Designing a minibinder against ribosomal protein uL24

The target is Escherichia coli large ribosomal subunit protein uL24: AAKIRRDDEVIVLTGKDKGKRGKVKNVLSSGKVIVEGINLVKKHQKPVPALNQPGGIVEKEAAIQVSNVAIFNAATGKADRVGFRFEDGKKVRFFKSNSETIK

The starting binder is: QNPPLTVKDMRILLEQYRSNPEFPPEHNLVEAREFLEKYMKGNRYSKKQIDEFISIINEIFPDVSDDDKAEFIEMLRRHEQ

Folding the sequences together gives this model.
């Protein structure tokens, strides 16, 4: 079962973005995640005029290793760990620090 | 609301995103999906058109896993009439 999922709020544990928080945009099968506002790099975007896609140099999030982030617990204001338990017959994630279910 | 997406323009878009050297193919596919979610808003497509779009994803990104294609394919299916 995946500990980090799309739409989770995570906090960066190491590197140039250490301490920053963001929402997970996507989880890749390679074990990397794309997090809003994190690990921004510049890329050359070629235009597609028929689709109103302007070209130019844009900043986009590069993927980072999932091990470099932790789930963020808004109730405690801290990085947390993910546990698994059953609720109403379904396996759910919970925040280990306060046992609240992760939605 | 944008004009309806054509097979021709889908191919052009995916080829351009695939060509970006800054990201691996599976990431370029995420970027293309994010663009098309906005572009396709408000439009509906026939099952045949949706199947053609999916075929183009598989043609241009043959090295990307089904798991990494799944969200894009699901998004496209939501636009089916």
């Amino acid at each position: 079962a995946a500990k980090i999922r799309r739409d989770d709020e995570v906090i960066v544990l190491t590197g140039k973005d250490k301490g920053k928080r963001g929402k997970v945009k996507n989880v890749l099968s390679s074990g990397k995640v794309i997090v809003e506002g994190i690990n921004l790099v510049k890329k050359h975007q070629k235009p597609v005029p028929a689709l109103n896609q302007p070209g130019g140099i844009v900043e986009k999030e590069a993927a980072i290793q999932v091990s470099n982030v932790a789930i963020f617990n808004a109730a405690t204001g801290k990085a947390d760990r993910v546990g698994f338990r059953f609720e109403d017959g379904k396996k759910v994630r919970f925040f280990k620090s306060n046992s609240e279910t992760i939605k | 609301q944008n004009p309806p997406l054509t097979v021709k323009d889908m191919r052009i878009l995916l080829e351009q995103y695939r060509s970006n050297p800054e990201f691996p193919p599976e990431h370029n596919l995420v970027e293309a999906r994010e663009f098309l979610e906005k572009y396709m808003k408000g439009n509906r497509y026939s099952k045949k058109q949706i199947d053609e779009f999916i075929s183009i994803i598989n043609e241009i990104f043959p090295d990307v896993s089904d798991d990494d294609k799944a969200e894009f394919i699901e998004m496209l299916r939501r636009h089916e009439q």

All structures and binding effects here are computed predictions, not experimental measurements.

1. Problem: Binder D9 rests on target L51, E26 lies against target L28, and S65 grazes target S29. What does D9→N + E26→Q + S65→D do? Solution: Predicted affinity falls, and the starting binder remains the working design. All three positions keep their contacts, while binder R78 now sits near target R6. Repulsion between these arginines may contribute.

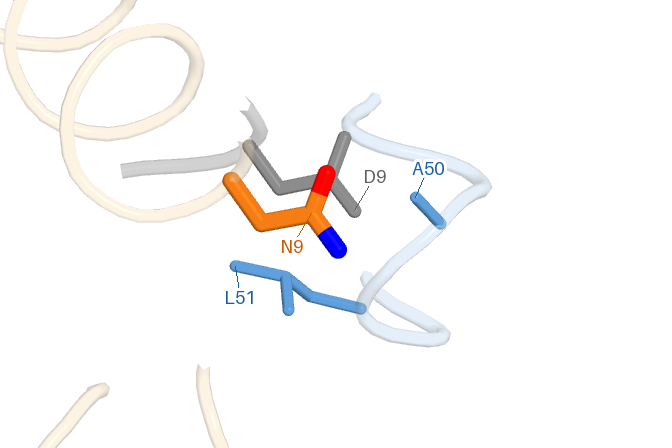
Binder D9→N beside target A50 and L51, with the old side chain gray, the new one orange and target residues blue. Only one of the repeated predictions is pictured each time, with dashes for its possible hydrogen bonds; the text follows the consensus of the predictions, so the two can differ.

2. Problem: Binder N20 brushes target K43, H44 and Q45, E31 forms a salt bridge with target K60, and R33 lies near target R6. How does N20→R + E31→D + R33→H fare? Solution: The variant is far less likely to bind, by the model, and is dropped. It cannot be placed reliably on the target. Arginine might repel target K43, and the shorter aspartate might miss K60.

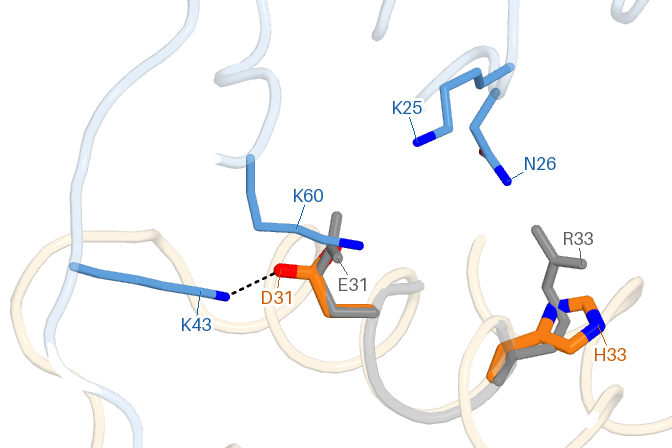
Binder E31→D + R33→H with target K25, N26, K43 and K60.

3. Problem: Binder D9 touches target L51, and Q16 lies against target K46 and V48. Binder H27 contacts target I34 and A62 and hydrogen-bonds to the E61 backbone. What follows from D9→N + Q16→K + H27→Q? Solution: Predicted affinity rises, and this becomes the working design. Those contacts persist, and Q27 adds a bond to the target A63 backbone. Binder E34 also gains a salt bridge with target K60. Glutamine's amide both donates and accepts hydrogen bonds, which plausibly suits exposed backbone, though its contribution is not isolated.

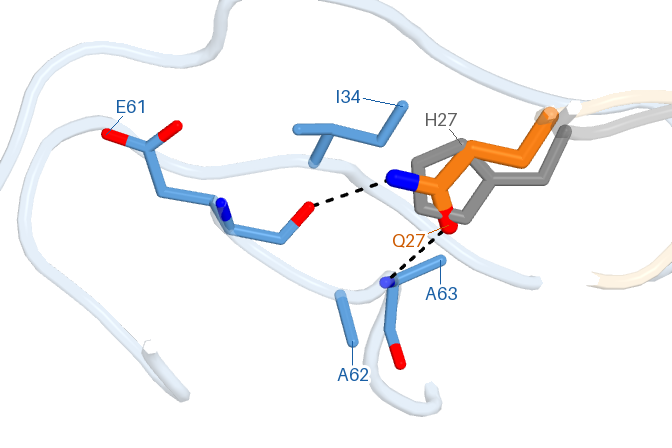
Binder H27→Q with target I34, E61, A62 and A63.

4. Problem: Binder F23 nestles among target V41, K43, K60 and A62, while R33 skims target N26. What happens with F23→Y + R33→L? Solution: Binding is less likely, by the model, so neither replacement is kept. Y23 contacts target E61 in place of K60, L33 makes no lasting contact, and binder E34 loses its bridge to target K25. The added hydroxyl may shift the ring unfavorably.

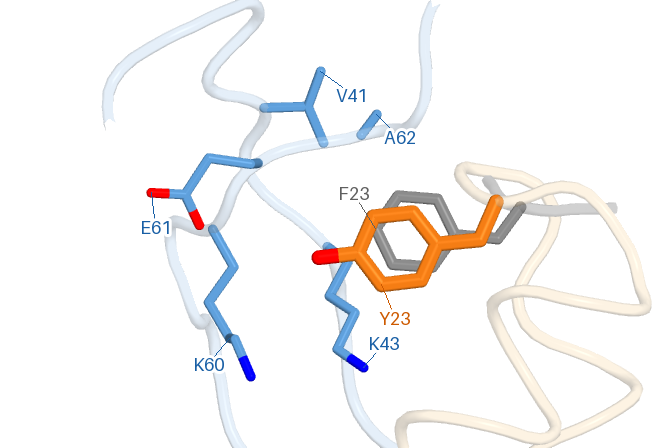
Binder F23→Y among target V41, K43, K60, E61 and A62.

5. Problem: Binder N20 lightly touches target K43 through K46. Binder Q27 contacts target I34 and A62 and bonds to the E61 and A63 backbones. What does N20→D + Q27→K bring? Solution: Predicted affinity falls sharply, and the working design stands. D20 bridges to target K43, but K27 loses target A62 and A63, and binder K16 and Y17 lose packing. The new charge pair apparently cannot repay these losses.

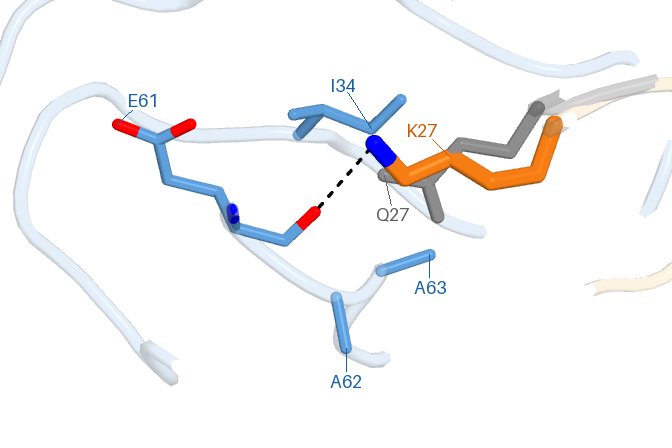
Binder Q27→K with target I34, E61, A62 and A63.

6. Problem: Binder N20 skims target K43 through K46, while E26 rests on target L28 and bonds to S30. How about N20→L + E26→K? Solution: By the model, the variant is much less likely to bind, and it is set aside. No dependable complex emerges. Leucine may be ill suited to polar neighbors, and lysine adds positive charge toward a lysine-rich target.

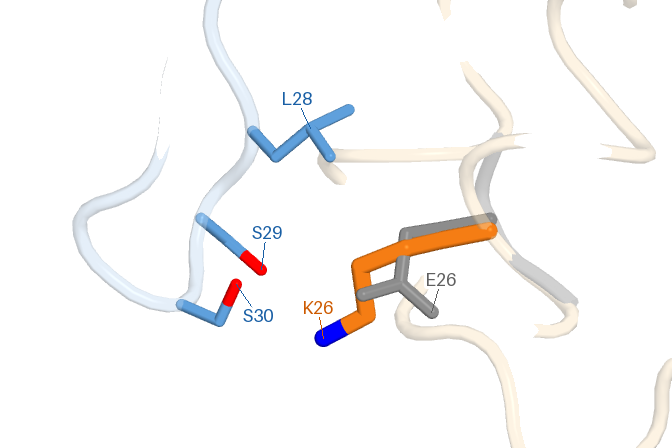
Binder E26→K beside target L28, S29 and S30.

7. Problem: Binder E15 has no lasting target contact, while E26 touches target L28 and bonds to S30. What is the effect of E15→K + E26→D? Solution: This variant is more likely to bind, by the model, and becomes the working design. D26 keeps the bond but leaves target L28, and binder N20 settles against target K43. A shorter acid seems sufficient here, but the contacts do not clearly explain the gain or assign it to either replacement.

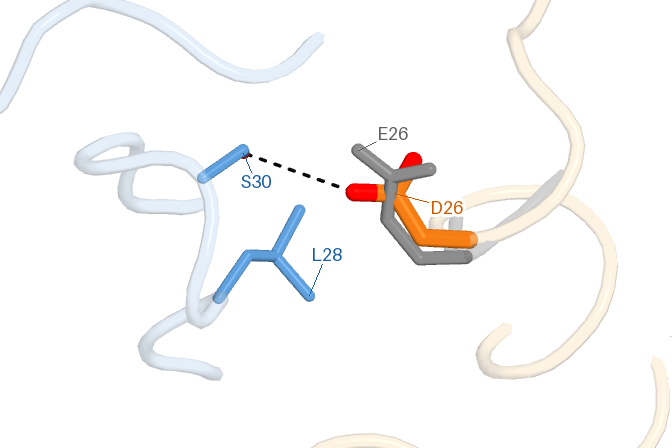
Binder E26→D beside target L28 and S30.

8. Problem: Neither binder N28, in helix 2, nor Q49, in helix 3, steadily touches the target. What comes of N28→Q + Q49→R? Solution: Predicted affinity falls steeply, and both replacements are discarded. Neither new residue engages the target, yet binder Y17, N20 and E22 lose contacts with target Q45, K43 and H44, respectively. The effect seems indirect, and its cause is unclear.

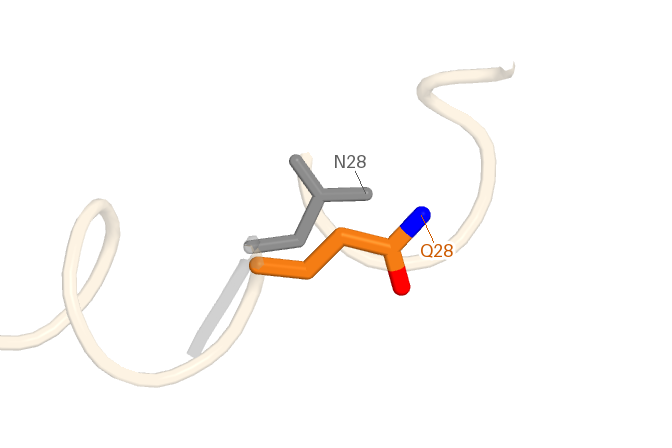
Binder N28→Q, with no target residue close enough to draw.

9. Problem: Binder L5 touches target L51. Binder D68 lies against target L28 and S29, bonding to the latter's backbone and side chain. Where does L5→M + D68→S lead? Solution: The model finds binding far less likely, so the working design is unchanged. M5 keeps its contact and S68 keeps both bonds, but the packing at 68 disappears, as does binder E34's bridge to target K25. Aspartate's size or charge may matter beyond its hydrogen bonds.

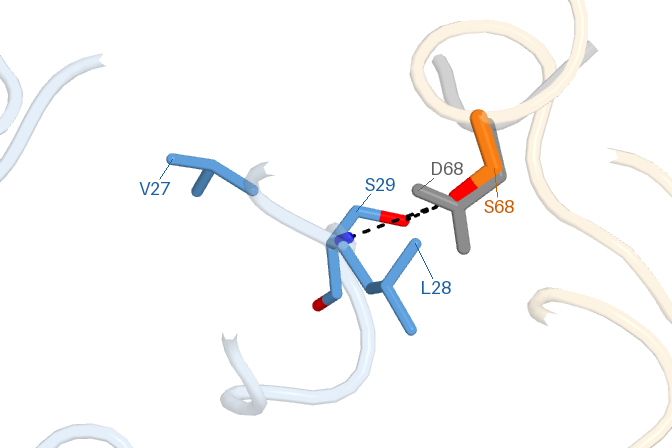
Binder D68→S with target V27, L28 and S29.

10. Problem: Binder N20 now rests on target K43 and bonds to Q45, R33 is near target R6, and Y39 touches target L51. How does N20→K + R33→Y + Y39→M compare? Solution: There is a large fall in predicted affinity, and the variant is dropped. Its placement is uncertain. Lysine beside target K43 could be repulsive, and methionine may cover L51 less well than a ring.

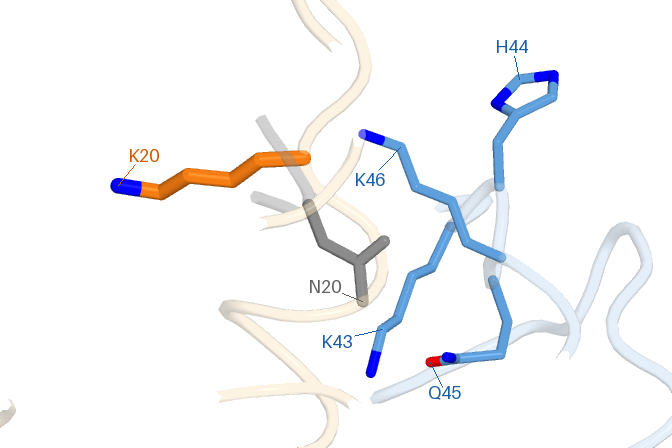
Binder N20→K, laid onto the working design's pose, with target K43, H44, Q45 and K46.

11. Problem: Binder N2 grazes target N52, while Q27 combines two bonds to target backbone with packing against target I34 and A62. What does N2→I + Q27→N do? Solution: Predicted affinity falls, and neither replacement carries forward. I2 has no steady contact, and N27 retains both bonds but loses the packing. Glutamine's extra methylene probably lets it do both jobs.

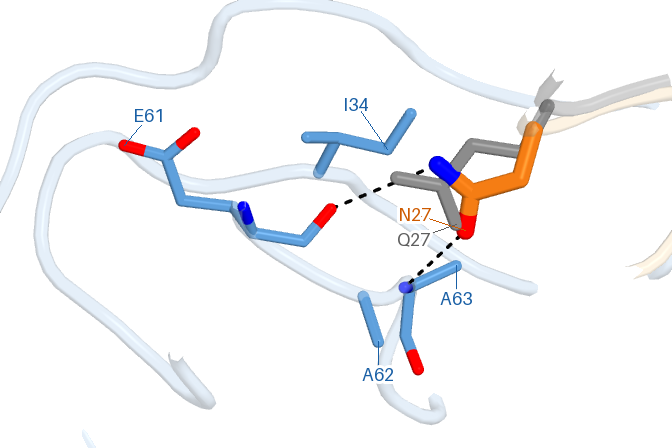
Binder Q27→N with target I34, E61, A62 and A63.

12. Problem: Binder F23 sits among target V41, K43, K60 and A62, and F35 lies against target L51 and Q53. What should we expect from F23→Y + F35→W? Solution: The variant is much less likely to bind, by the model, and is not kept. W35 retains its partners, while Y23 again trades target K60 for E61, now bonding to its backbone. Binder L13 and Y17 lose packing against target V48 and Q45. The larger side chains may displace helix 1, outweighing new hydrogen bonds.

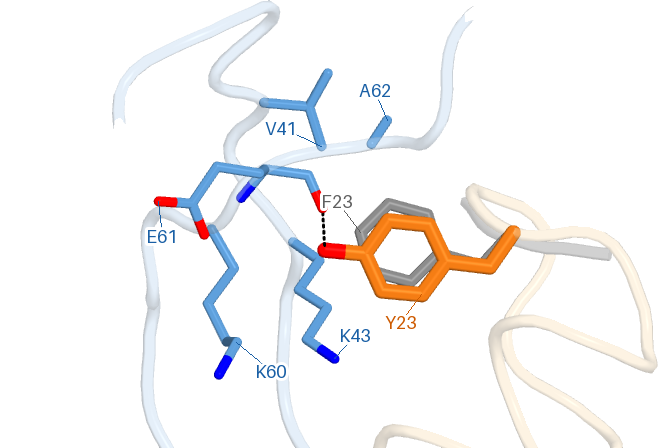
Binder F23→Y with target V41, K43, K60, E61 and A62.

13. Problem: Binder E22 rests on target K43 and bonds to H44's backbone and side chain, while F35 contacts target L51 and Q53. How does E22→H + F35→Y turn out? Solution: Predicted affinity falls greatly, leaving the working design in place. H22 loses both bonds, and Y35 exchanges packing against target L51 for a bond to its backbone. Losing an acid beside target K43 and weakening a hydrophobic contact could both be costly.

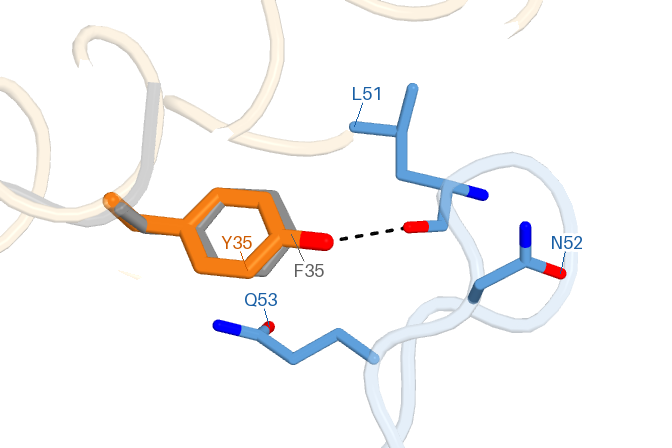
Binder F35→Y beside target L51, N52 and Q53.

14. Problem: Binder L13 touches target V48 and L51, and N20 engages target K43 and Q45. What happens with L13→R + N20→S? Solution: Binding becomes far less likely, by the model, and the variant is set aside. No trustworthy arrangement is found. Arginine would put a charge against two hydrophobic side chains, while serine may be too short to replace asparagine.

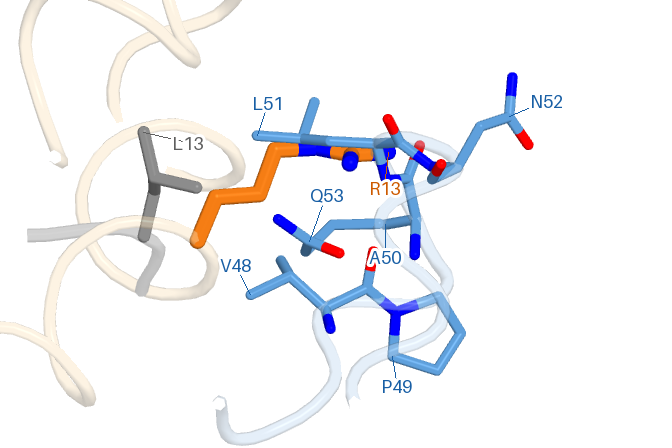
Binder L13→R, laid onto the working design's pose, with target V48 through Q53.

15. Problem: Binder L5 and F35 both touch target L51, F35 also meets target Q53, and R33 is near target R6. What results from L5→F + R33→E + F35→L? Solution: Predicted affinity falls sharply, so none is retained. F5 keeps its contact, but E33 only brushes target R6 and N26, forming no salt bridge. L35 leaves target L51 and scarcely reaches Q53, suggesting that leucine is too small here.

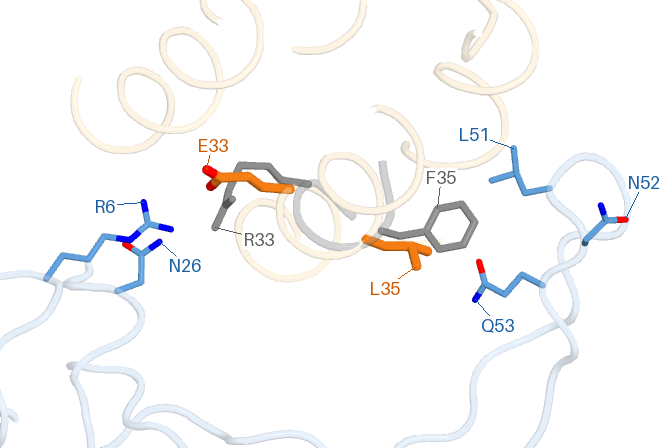
Binder F35→L + R33→E with target R6, N26, L51, N52 and Q53.

16. Problem: Binder K16 lies along target K46 and V48 and bonds to the P47 backbone. Binder Y17 contacts target Q45 and bonds to Q53, and Y39 touches target L51. How does K16→E + Y17→L + Y39→R fare? Solution: The model makes this variant far less likely to bind, and it is discarded. E16 keeps the packing but loses the bond, L17 has no steady contact, and R39 only skims target L51. Removing two rings and the hydrogen-bond donors at 16 and 17 probably loosens the hold on this target loop.

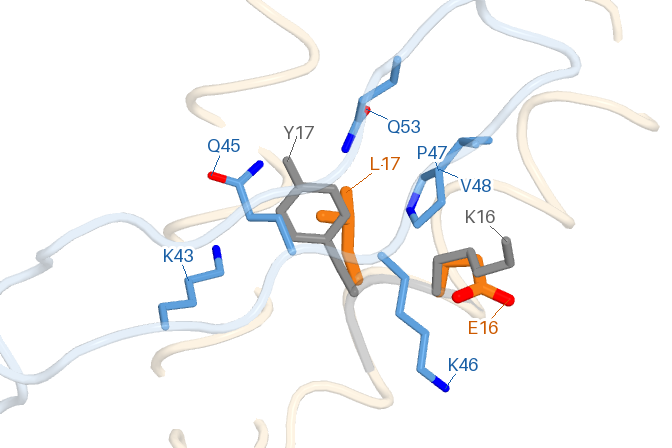
Binder K16→E + Y17→L with target K43, Q45, K46, P47, V48 and Q53.

17. Problem: Binder E31 forms salt bridges with target K43 and K60, and E34 with target K25 and K60. What does E31→S + E34→R do? Solution: Predicted affinity falls steeply, and the working design stays. The complex cannot be modelled with confidence. The likely cause is removing two acids, and adding a base, opposite three lysines.

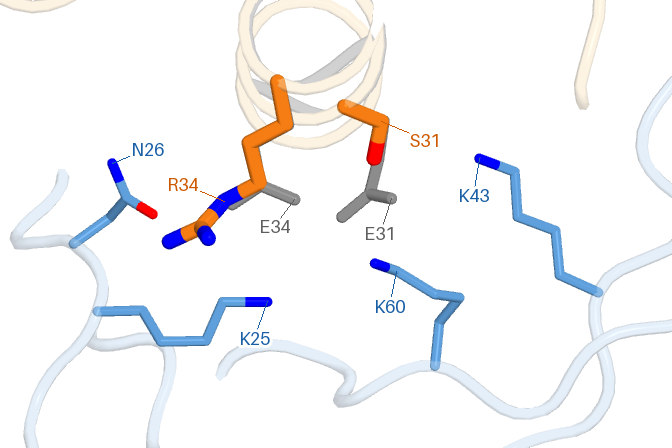
Binder E31→S + E34→R, laid onto the working design's pose, with target K25, N26, K43 and K60.

The best design overall, with a confidently predicted interface, carries D9→N + E15→K + Q16→K + E26→D + H27→Q: QNPPLTVKNMRILLKKYRSNPEFPPDQNLVEAREFLEKYMKGNRYSKKQIDEFISIINEIFPDVSDDDKAEFIEMLRRHEQ

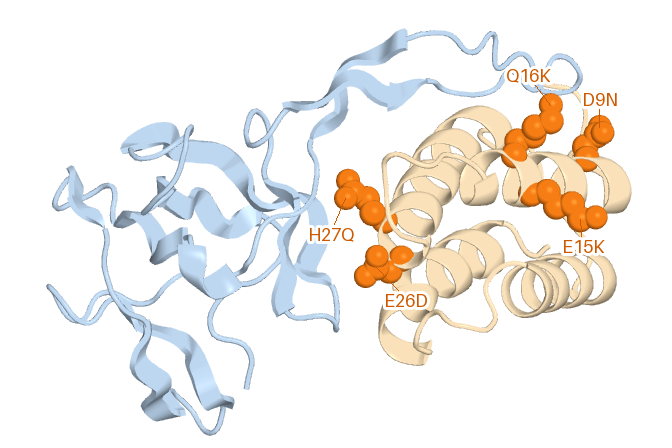
The final complex, with the target pale blue, the binder pale orange and side chains that differ from the start as orange spheres.

What does this target want from a binder? The predictions favor hydrophobic cover for target L51 from binder L5, L13, F35 and Y39, with K16 and Y17 adding packing and hydrogen bonds along the same target loop. They favor phenylalanine at binder position 23 and glutamine at 27, which reaches both backbone and nonpolar side chains. Binder acids E31 and E34 pair with target lysines, and E71 with target R6. Polar binder residues N20, E22, D26 and D68 bond to target Q45, H44, S30 and S29, respectively.

The predictions argue against positive charge at binder positions 13, 20, 26, 27 and 34, altered rings at 23 and 35, and giving up packing for an extra polar contact. Because every variant combines replacements, each of these preferences remains an inference.